# A nanobody against a Bacillota acylphosphatase

## The starting design and how it sat

The starting design was a 126-residue nanobody (VHH) set against an acylphosphatase from Bacillota.

Target sequence: MTFKKKLRKFQNNYVSNKVKNTVIPKFKTSPIVRKKIIFSGKVQKVGFRFETFELANKLELKGYVKNTNNNTVELEVQGEEERIDFLIKNMINLKRAKVVDVEIVEIPLLEDESDFIIIKG

Starting nanobody: QVQLQESGGGLVQAGGSLRLSCAASGSLSDQLTVGWYRQAPGKEREFVAGIDLLDNTDYADSVKGRFTISRDNAKNTVYLQMNSLKPEDTAVYYCAVSNRWSRFGISRSESAYPYWGQGTQVTVSS

Predicted structure:
């Protein structure tokens, strides 16, 4: 196992424990929506996608997260709006990263999406 | 789509107060930045105040200390409290919403705001 693989495994374990211990508030019922979100800044190679994945699953959201060729992170997420808002605010405040810009667009729902995944580039 | 409805305009004497409301329909995530603009007859529309999703605020120099912008996420509504009103505050006031957030500040450029309300008239008599 290379040094980079050991570091990534350690970082993933840290993120998993952090998200496991995150207190999820009680959400009021809200409409099911789908959003496409672009995070810009220091957001690649800092465990951003893995934390998004872990938190989205804990929030029972569906969709995907991936790195882009423009040094941004692309997120499509579907579920209750209040849960999506919580996810976005947590990712903006992530100390390990430096989010400097966020753009959001509402997009059509997908009917047959069963999980939240990381798309590798 | 975001639909915006301003309310709270009207006629008031100089020194009085009004509270404008901007109620948005649709998603909370689409209101990452909200701005108030105003346009007096024969003048260019100008920035008044703005608030972002983290409740950072910005104010035009002409309204600092007199106007306060705030947000009530539970009601999906942004307010502009206008105190110590002057005749030069007379204008149509517009609510504008952006689907972008930036840590470098709230944009005062109209082009940063794709969604606009119809406006509410504020008239301040001397």
């Amino acid at each position: 196992m290379t040094f980079k693989k050991k570091l990534r495994k350690f970082q993933n374990n840290y993120v998993s424990n952090k998200v496991k211990n995150t207190v999820i508030p009680k959400f009021k019922t809200s409409p099911i929506v789908r959003k496409k979100i672009i995070f810009s800044g220091k957001v690649q190679k800092v465990g951003f996608r893995f934390e998004t994945f872990e938190l989205a699953n804990k929030l029972e959201l569906k969709g995907y997260v991936k790195n882009t060729n423009n040094n941004t992170v692309e997120l499509e997420v579907q579920g209750e709006e209040e849960r999506i808002d919580f996810l976005i605010k947590n990712m903006i405040n992530l100390k390990r990263a430096k989010v400097v810009d966020v753009e959001i667009v509402e997009i059509p729902l997908l009917e047959d999406e069963s999980d939240f995944i990381i798309i590798k580039g | 789509q975001v639909q915006l409805q301003e309310s709270g305009g009207g006629l008031v004497q100089a020194g009085g107060s009004l509270r404008l409301s901007c109620a948005a329909s649709g998603s909370l995530s689409d209101q990452l930045t909200v701005g108030w603009y105003r346009q007096a007859p024969g003048k260019e529309r100008e920035f008044v105040a703005g608030i972002d999703l983290l409740d950072n605020t910005d104010y035009a120099d002409s309204v600092k200390g007199r106007f306060t912008i705030s947000r009530d996420n539970a009601k999906n509504t942004v307010y502009l409290q206008m105190n110590s009103l002057k005749p030069e505050d007379t204008a149509v006031y517009y609510c504008a919403v952006s689907n972008r957030w930036s840590r470098f500040g709230i944009s005062r450029s109209e082009s940063a705001y794709p969604y606009w309300g119809q406006g509410t008239q504020v008239t301040v008599s001397s």

Residues are numbered sequentially along each chain, without an antibody numbering scheme. All structures and binding outcomes described here came from a model, and none was measured.

CDR3 lay along the target strand running from Lys98 to Glu106, where binder Asn99, Trp101 and Arg103 paired backbone to backbone with target Ile104, Val102 and Val100, respectively. CDR1 reached the target's Lys35 and Glu81 and packed against the same strand, while CDR2 rested on a helical surface. Each round tested a replacement in the working design, meaning the best one found so far.

## CDR2 on the helical surface

Round 1 made the replacement Leu53→Pro in CDR2, where the leucine had packed against target Lys89 and Ile92. Computed binding went down sharply. The model could not place the variant with confidence, so its contacts could not be read. Proline has a shorter reach than leucine and restricts the backbone, and either may have unsettled the loop. Leu53 stayed.

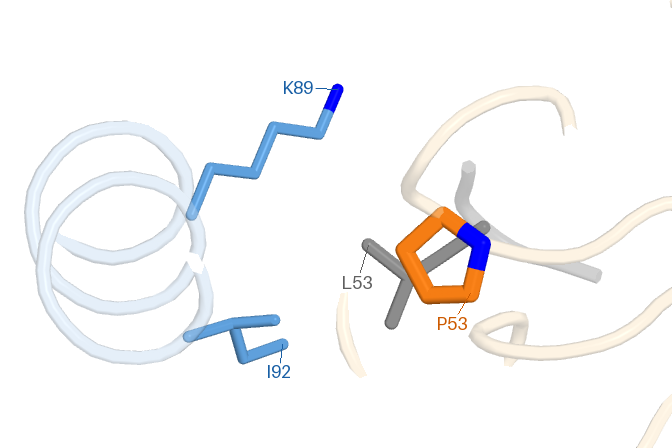
Leu53→Pro beside target Lys89 and Ile92, with the old side chain in gray, the new one in orange and target residues in blue. The close-ups each come from a single predicted structure, whose polar contacts are dashed; only those that persist from model to model count as bonds in the text.

## CDR3 along the strand

Round 2 tried Asn99→Tyr. The binder's asparagine had paired with target Ile104 through the main chain and made a further hydrogen bond to that residue's backbone. The predicted effect was negative. Tyrosine kept the pairing but lost the further bond, which probably depended on asparagine's short amide side chain.

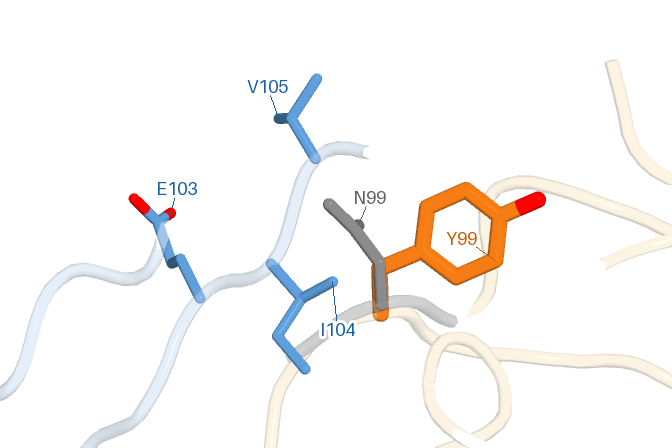
Asn99→Tyr with target Glu103, Ile104 and Val105.

Round 3 replaced the same asparagine, still bonded to target Ile104, by Asn99→Trp. This variant came out behind in the prediction. Again only the main-chain pairing survived, and the large ring apparently offered nothing to repay the lost bond. Asn99 was retained.

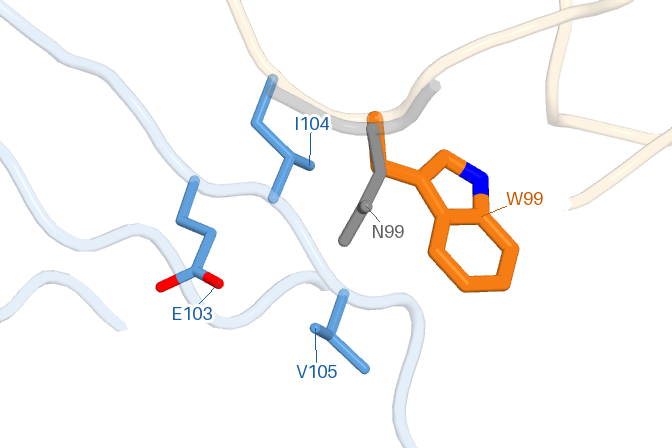
Asn99→Trp with target Glu103, Ile104 and Val105.

In round 4, Phe104→Tyr changed a binder ring that had packed on target Val100. The replacement was predicted to improve binding and entered the working design. Tyrosine packed on the same valine, while far away in CDR1, Ser29 gained a backbone hydrogen bond to target Glu81. The added hydroxyl had no evident partner on the target, so the local contacts did not explain the gain.

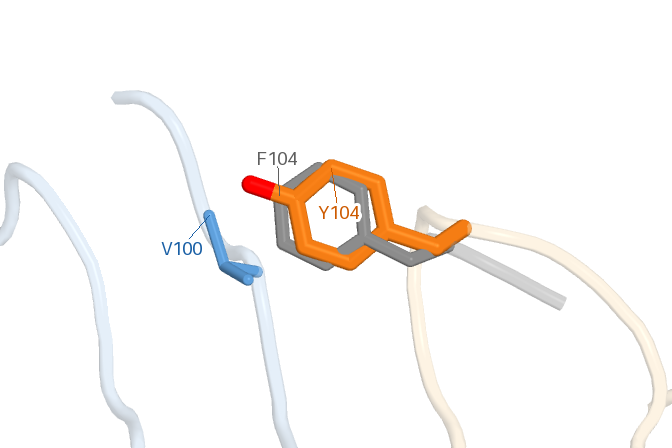
Phe104→Tyr against target Val100.

## CDR1 and CDR3 around the strand

Round 5 introduced Asp30→Ser in CDR1. The aspartate had formed a salt bridge with target Lys35 while lying near the like charge of target Glu106. Computed binding went up by a large margin, and Ser30 was carried forward. Serine hydrogen-bonded to Lys35 without bringing a negative charge near Glu106. Elsewhere, binder Ser29 lost its backbone bond to target Glu81, and binder Leu53 no longer packed on target Lys89. In this acidic neighborhood, relief from repulsion was probably worth more than the salt bridge.

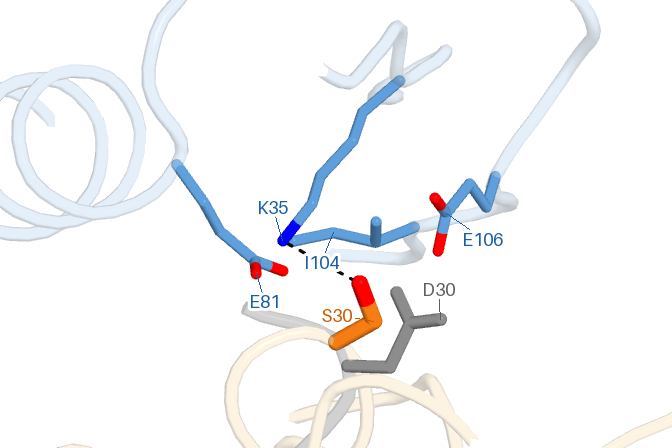
Asp30→Ser among target Lys35, Glu81, Ile104 and Glu106.

Round 6 returned to CDR3 with Asn99→His, at the asparagine that gripped the backbone of target Ile104. The replacement was predicted to impair binding and was dropped. Histidine kept only the main-chain pairing. CDR1 rearranged its hydrogen bonds to target Lys35 and Glu81, and binder Arg103 lost one to the backbone of target Ile92. Tyrosine, tryptophan and histidine had all given up the same bond at Ile104, suggesting that even a polar ring could not reproduce the amide's geometry.

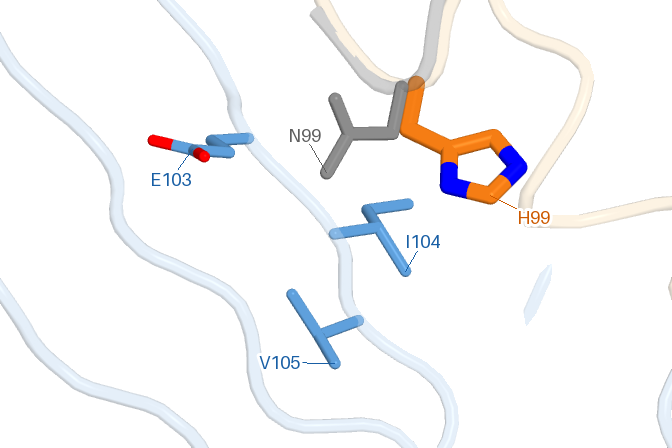
Asn99→His with target Glu103, Ile104 and Val105.

Round 7 tested Leu32→Phe, at a CDR1 leucine that had packed on target Val102 and Ile104. The prediction put this variant behind the working design. Phenylalanine packed only on Ile104, and hydrogen bonds were lost from binder Ser29 to target Lys35 and from binder Arg103 to the backbone of target Ile92. The ring may have been too bulky for this spot.

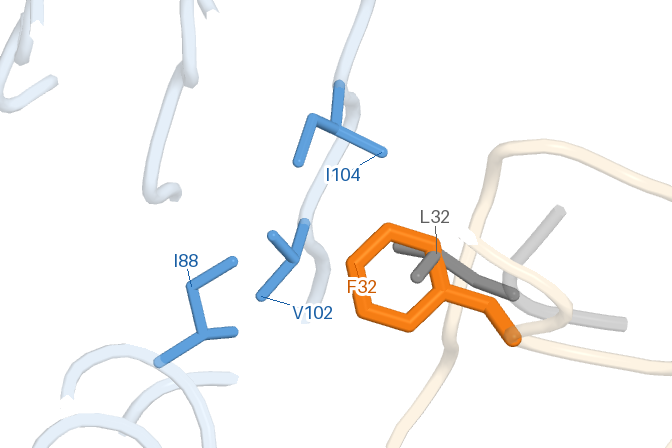
Leu32→Phe near target Ile88, Val102 and Ile104.

Round 8 made Ser102→Ile in CDR3, where the serine had only grazed target Val100. Computed binding went down, so serine stayed. Isoleucine merely brushed target Val100 and Asp101, while binder Arg100 shifted its packing from target Glu103 to Asp101. The larger side chain seemed to disturb its neighbors without finding a surface to cover.

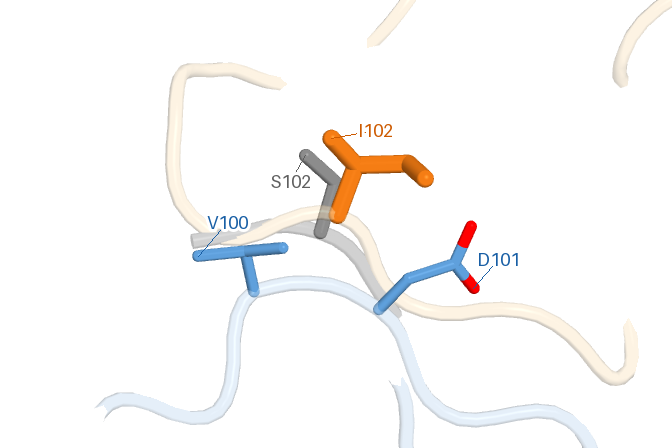
Ser102→Ile beside target Val100 and Asp101.

Round 9 tried Leu32→Pro, again at the leucine lying on target Val102 and Ile104. The predicted effect was positive, and Pro32 joined the working design. Proline packed on Ile104 alone. Binder Arg103 lost its bond to the backbone of target Ile92 and came close to the like charge of target Lys98. Phenylalanine had also given up Val102, so these contacts did not explain the opposite outcomes. A compact ring that stiffened CDR1 was one possible reason.

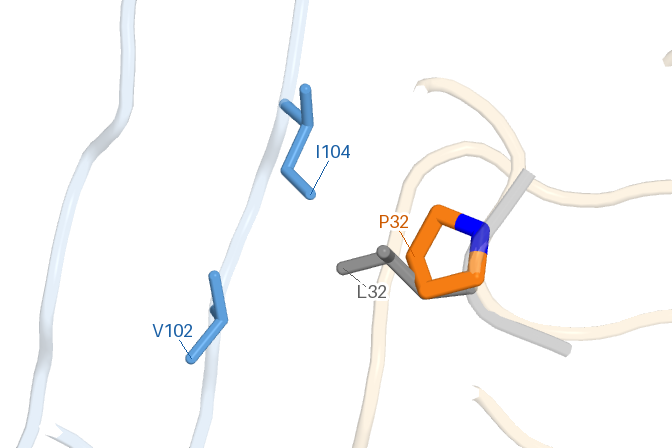
Leu32→Pro against target Val102 and Ile104.

## The loops and the charged surface

Round 10 brought Ser30→Met, replacing the binder serine that hydrogen-bonded to target Lys35. Methionine was predicted to impair binding and was not kept. It lost that bond and made only glancing contact with target Glu81. Hydrogen bonds from binder Ser27 to target Glu81 and from binder Ser29 to target Asp85 also disappeared. A long nonpolar side chain probably fitted poorly in this polar network.

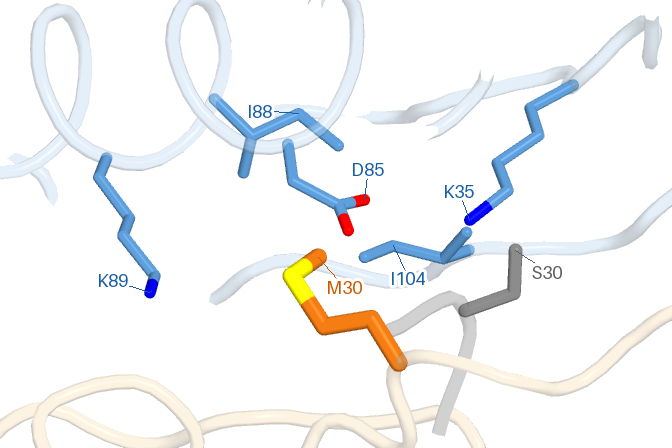
Ser30→Met near target Lys35, Asp85, Ile88, Lys89 and Ile104, with the old binder laid onto the new pose.

In round 11, Arg100→Thr replaced a CDR3 arginine that had formed salt bridges with target Asp101 and Glu103 and packed on the latter. The variant came out behind in the prediction. Threonine scarcely reached target Asp101, Val102 and Glu103. It likely lacked both the length and the charge to engage the acidic pair.

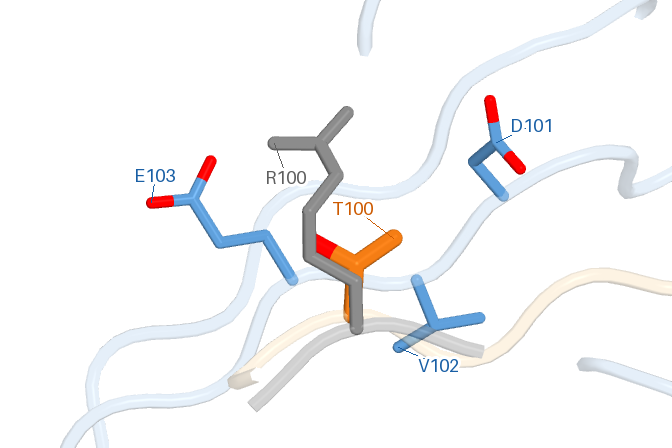
Arg100→Thr facing target Asp101, Val102 and Glu103.

Round 12 tested Ser29→Thr, where the binder serine had hydrogen-bonded to target Lys35, Glu81 and Asp85. Computed binding was essentially unchanged, and Ser29 remained. Threonine kept the bonds to Lys35 and Glu81 and packed on Glu81 and Asp85, while binder Arg103 was no longer near the charge of target Lys98. The added packing may have offset the lost bond to Asp85.

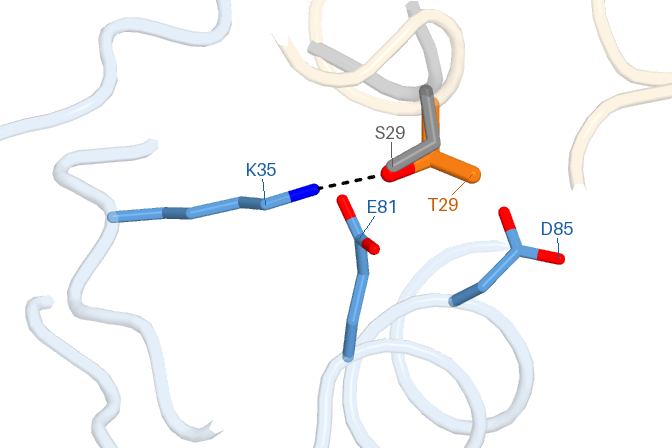
Ser29→Thr among target Lys35, Glu81 and Asp85.

Round 13 made Ser102→Pro at the binder serine that lightly touched target Val100. The predicted effect was negative, and the replacement was set aside. Proline only skimmed target Val100 and Asp101. Binder Arg103 regained its bond to the backbone of target Ile92, but Arg100 lost its salt bridge to target Glu103, Trp101 its packing on target Val99, and Leu54 its packing on target Lys89. As with isoleucine, a position with little contact of its own appeared to affect how other residues sat.

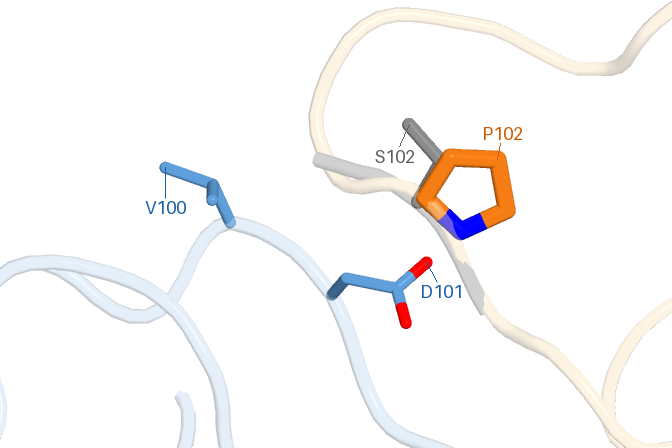
Ser102→Pro beside target Val100 and Asp101.

Round 14 tried Ser30→Leu at the binder's hydrogen bond to target Lys35. Computed binding went down, leaving serine in place. Leucine packed on target Asp85 but made no bond to Lys35. Binder Ser29 lost its bond to Asp85, although binder Asn99 gained one to target Glu103. Together with methionine, this suggested that nonpolar bulk here disrupted CDR1's hydrogen bonding.

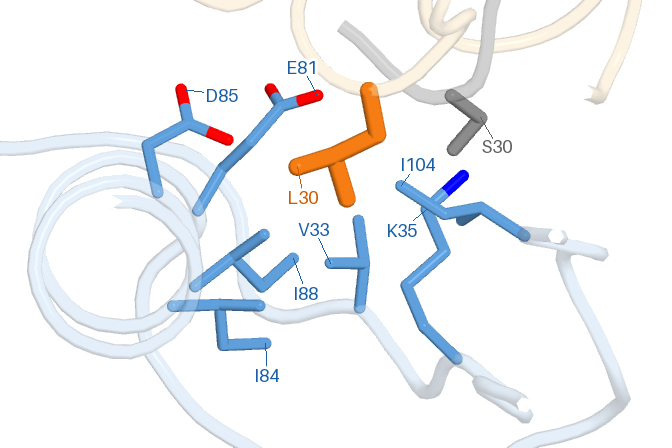
Ser30→Leu near target Lys35, Glu81, Asp85, Ile88 and Ile104.

In round 15, Arg100→Leu replaced the binder arginine that bridged target Asp101 and Glu103. It was predicted to impair binding, so Arg100 stayed. Leucine packed on Glu103 but could form no salt bridge. Binder Ser102 gained a hydrogen bond to target Asp101, and binder Arg103 no longer sat near the charge of target Lys98. With packing preserved, the missing positive charge was the likeliest cause, as it also fitted the threonine result.

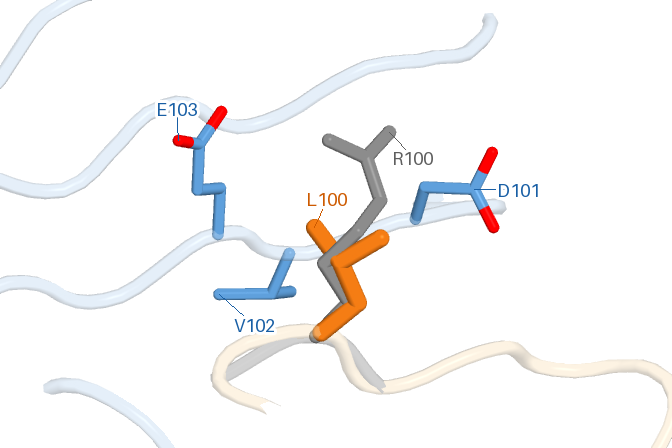
Arg100→Leu facing target Asp101, Val102 and Glu103.

## CDR3 beside the target's Lys98

Round 16 introduced Arg103→Leu. This binder arginine had packed on target Lys98 and Val100 and paired with the backbone of Val100, while sitting near the lysine's like charge. The predicted effect was neutral, and the working design stood. Leucine kept the packing and pairing and removed the charge, which suggested that this repulsion had cost little.

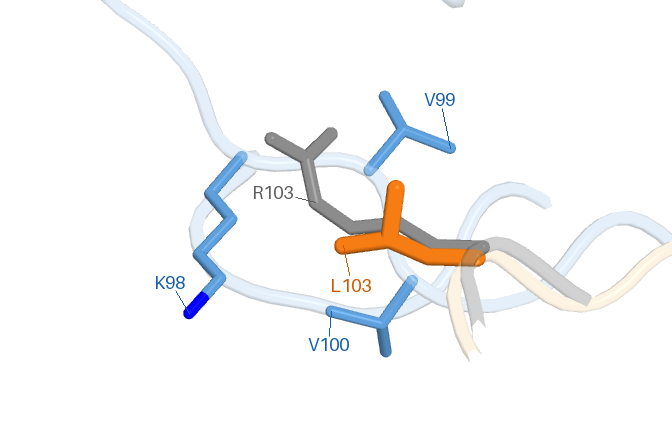
Arg103→Leu with target Lys98, Val99 and Val100.

Round 17 tested Arg103→Tyr at the same arginine, lying against target Lys98 and Val100. The variant came out about level in the prediction and was not adopted. Tyrosine also preserved the packing and backbone pairing. These shared contacts seemed to matter more than the identity of the side chain.

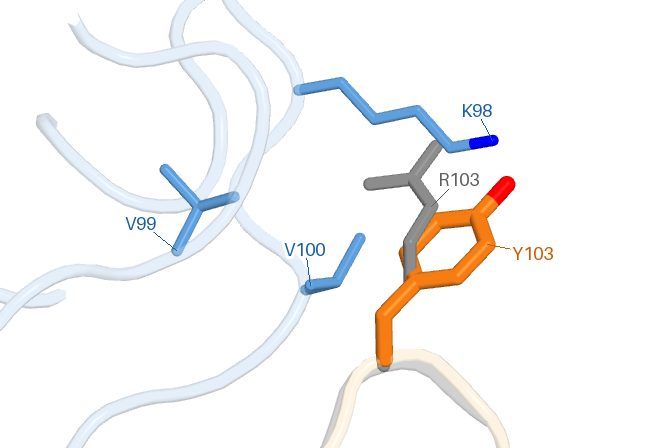
Arg103→Tyr with target Lys98, Val99 and Val100.

## What the target favored

The best design was the one reached in round 9, carrying Asp30→Ser, Leu32→Pro and Phe104→Tyr. It came out far ahead of the start in the prediction, with a confidently modelled interface.

Final nanobody: QVQLQESGGGLVQAGGSLRLSCAASGSLSSQPTVGWYRQAPGKEREFVAGIDLLDNTDYADSVKGRFTISRDNAKNTVYLQMNSLKPEDTAVYYCAVSNRWSRYGISRSESAYPYWGQGTQVTVSS

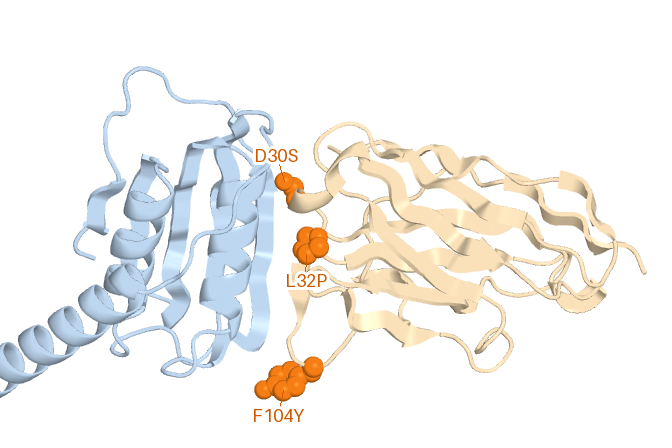
The whole final complex, with the target in pale blue, the binder in pale orange and the side chains that differ from the start as orange spheres.

The predictions favored a CDR3 paired along the target's strand. Binder position 99 preferred asparagine's short amide against the backbone of target Ile104, and position 100 a long, positive arginine against target Asp101 and Glu103. Binder Trp101 packed on target Ile92, Val99 and Val102 but was never replaced, so its importance remained an inference. Position 102 did best with a small serine, position 103 accepted arginine, leucine or tyrosine, and position 104 preferred tyrosine to phenylalanine over target Val100.

In CDR1, the predictions favored small, neutral hydroxyl side chains facing target Lys35, Glu81 and Asp85: serine or threonine at 29 and serine at 30. A compact proline at 32 suited target Ile104, and in CDR2, leucine at 53 covered target Ile92. They disfavored negative charge or nonpolar bulk at binder position 30, phenylalanine at 32, proline at 53, aromatic rings at 99, loss of the charge at 100, and isoleucine or proline at 102.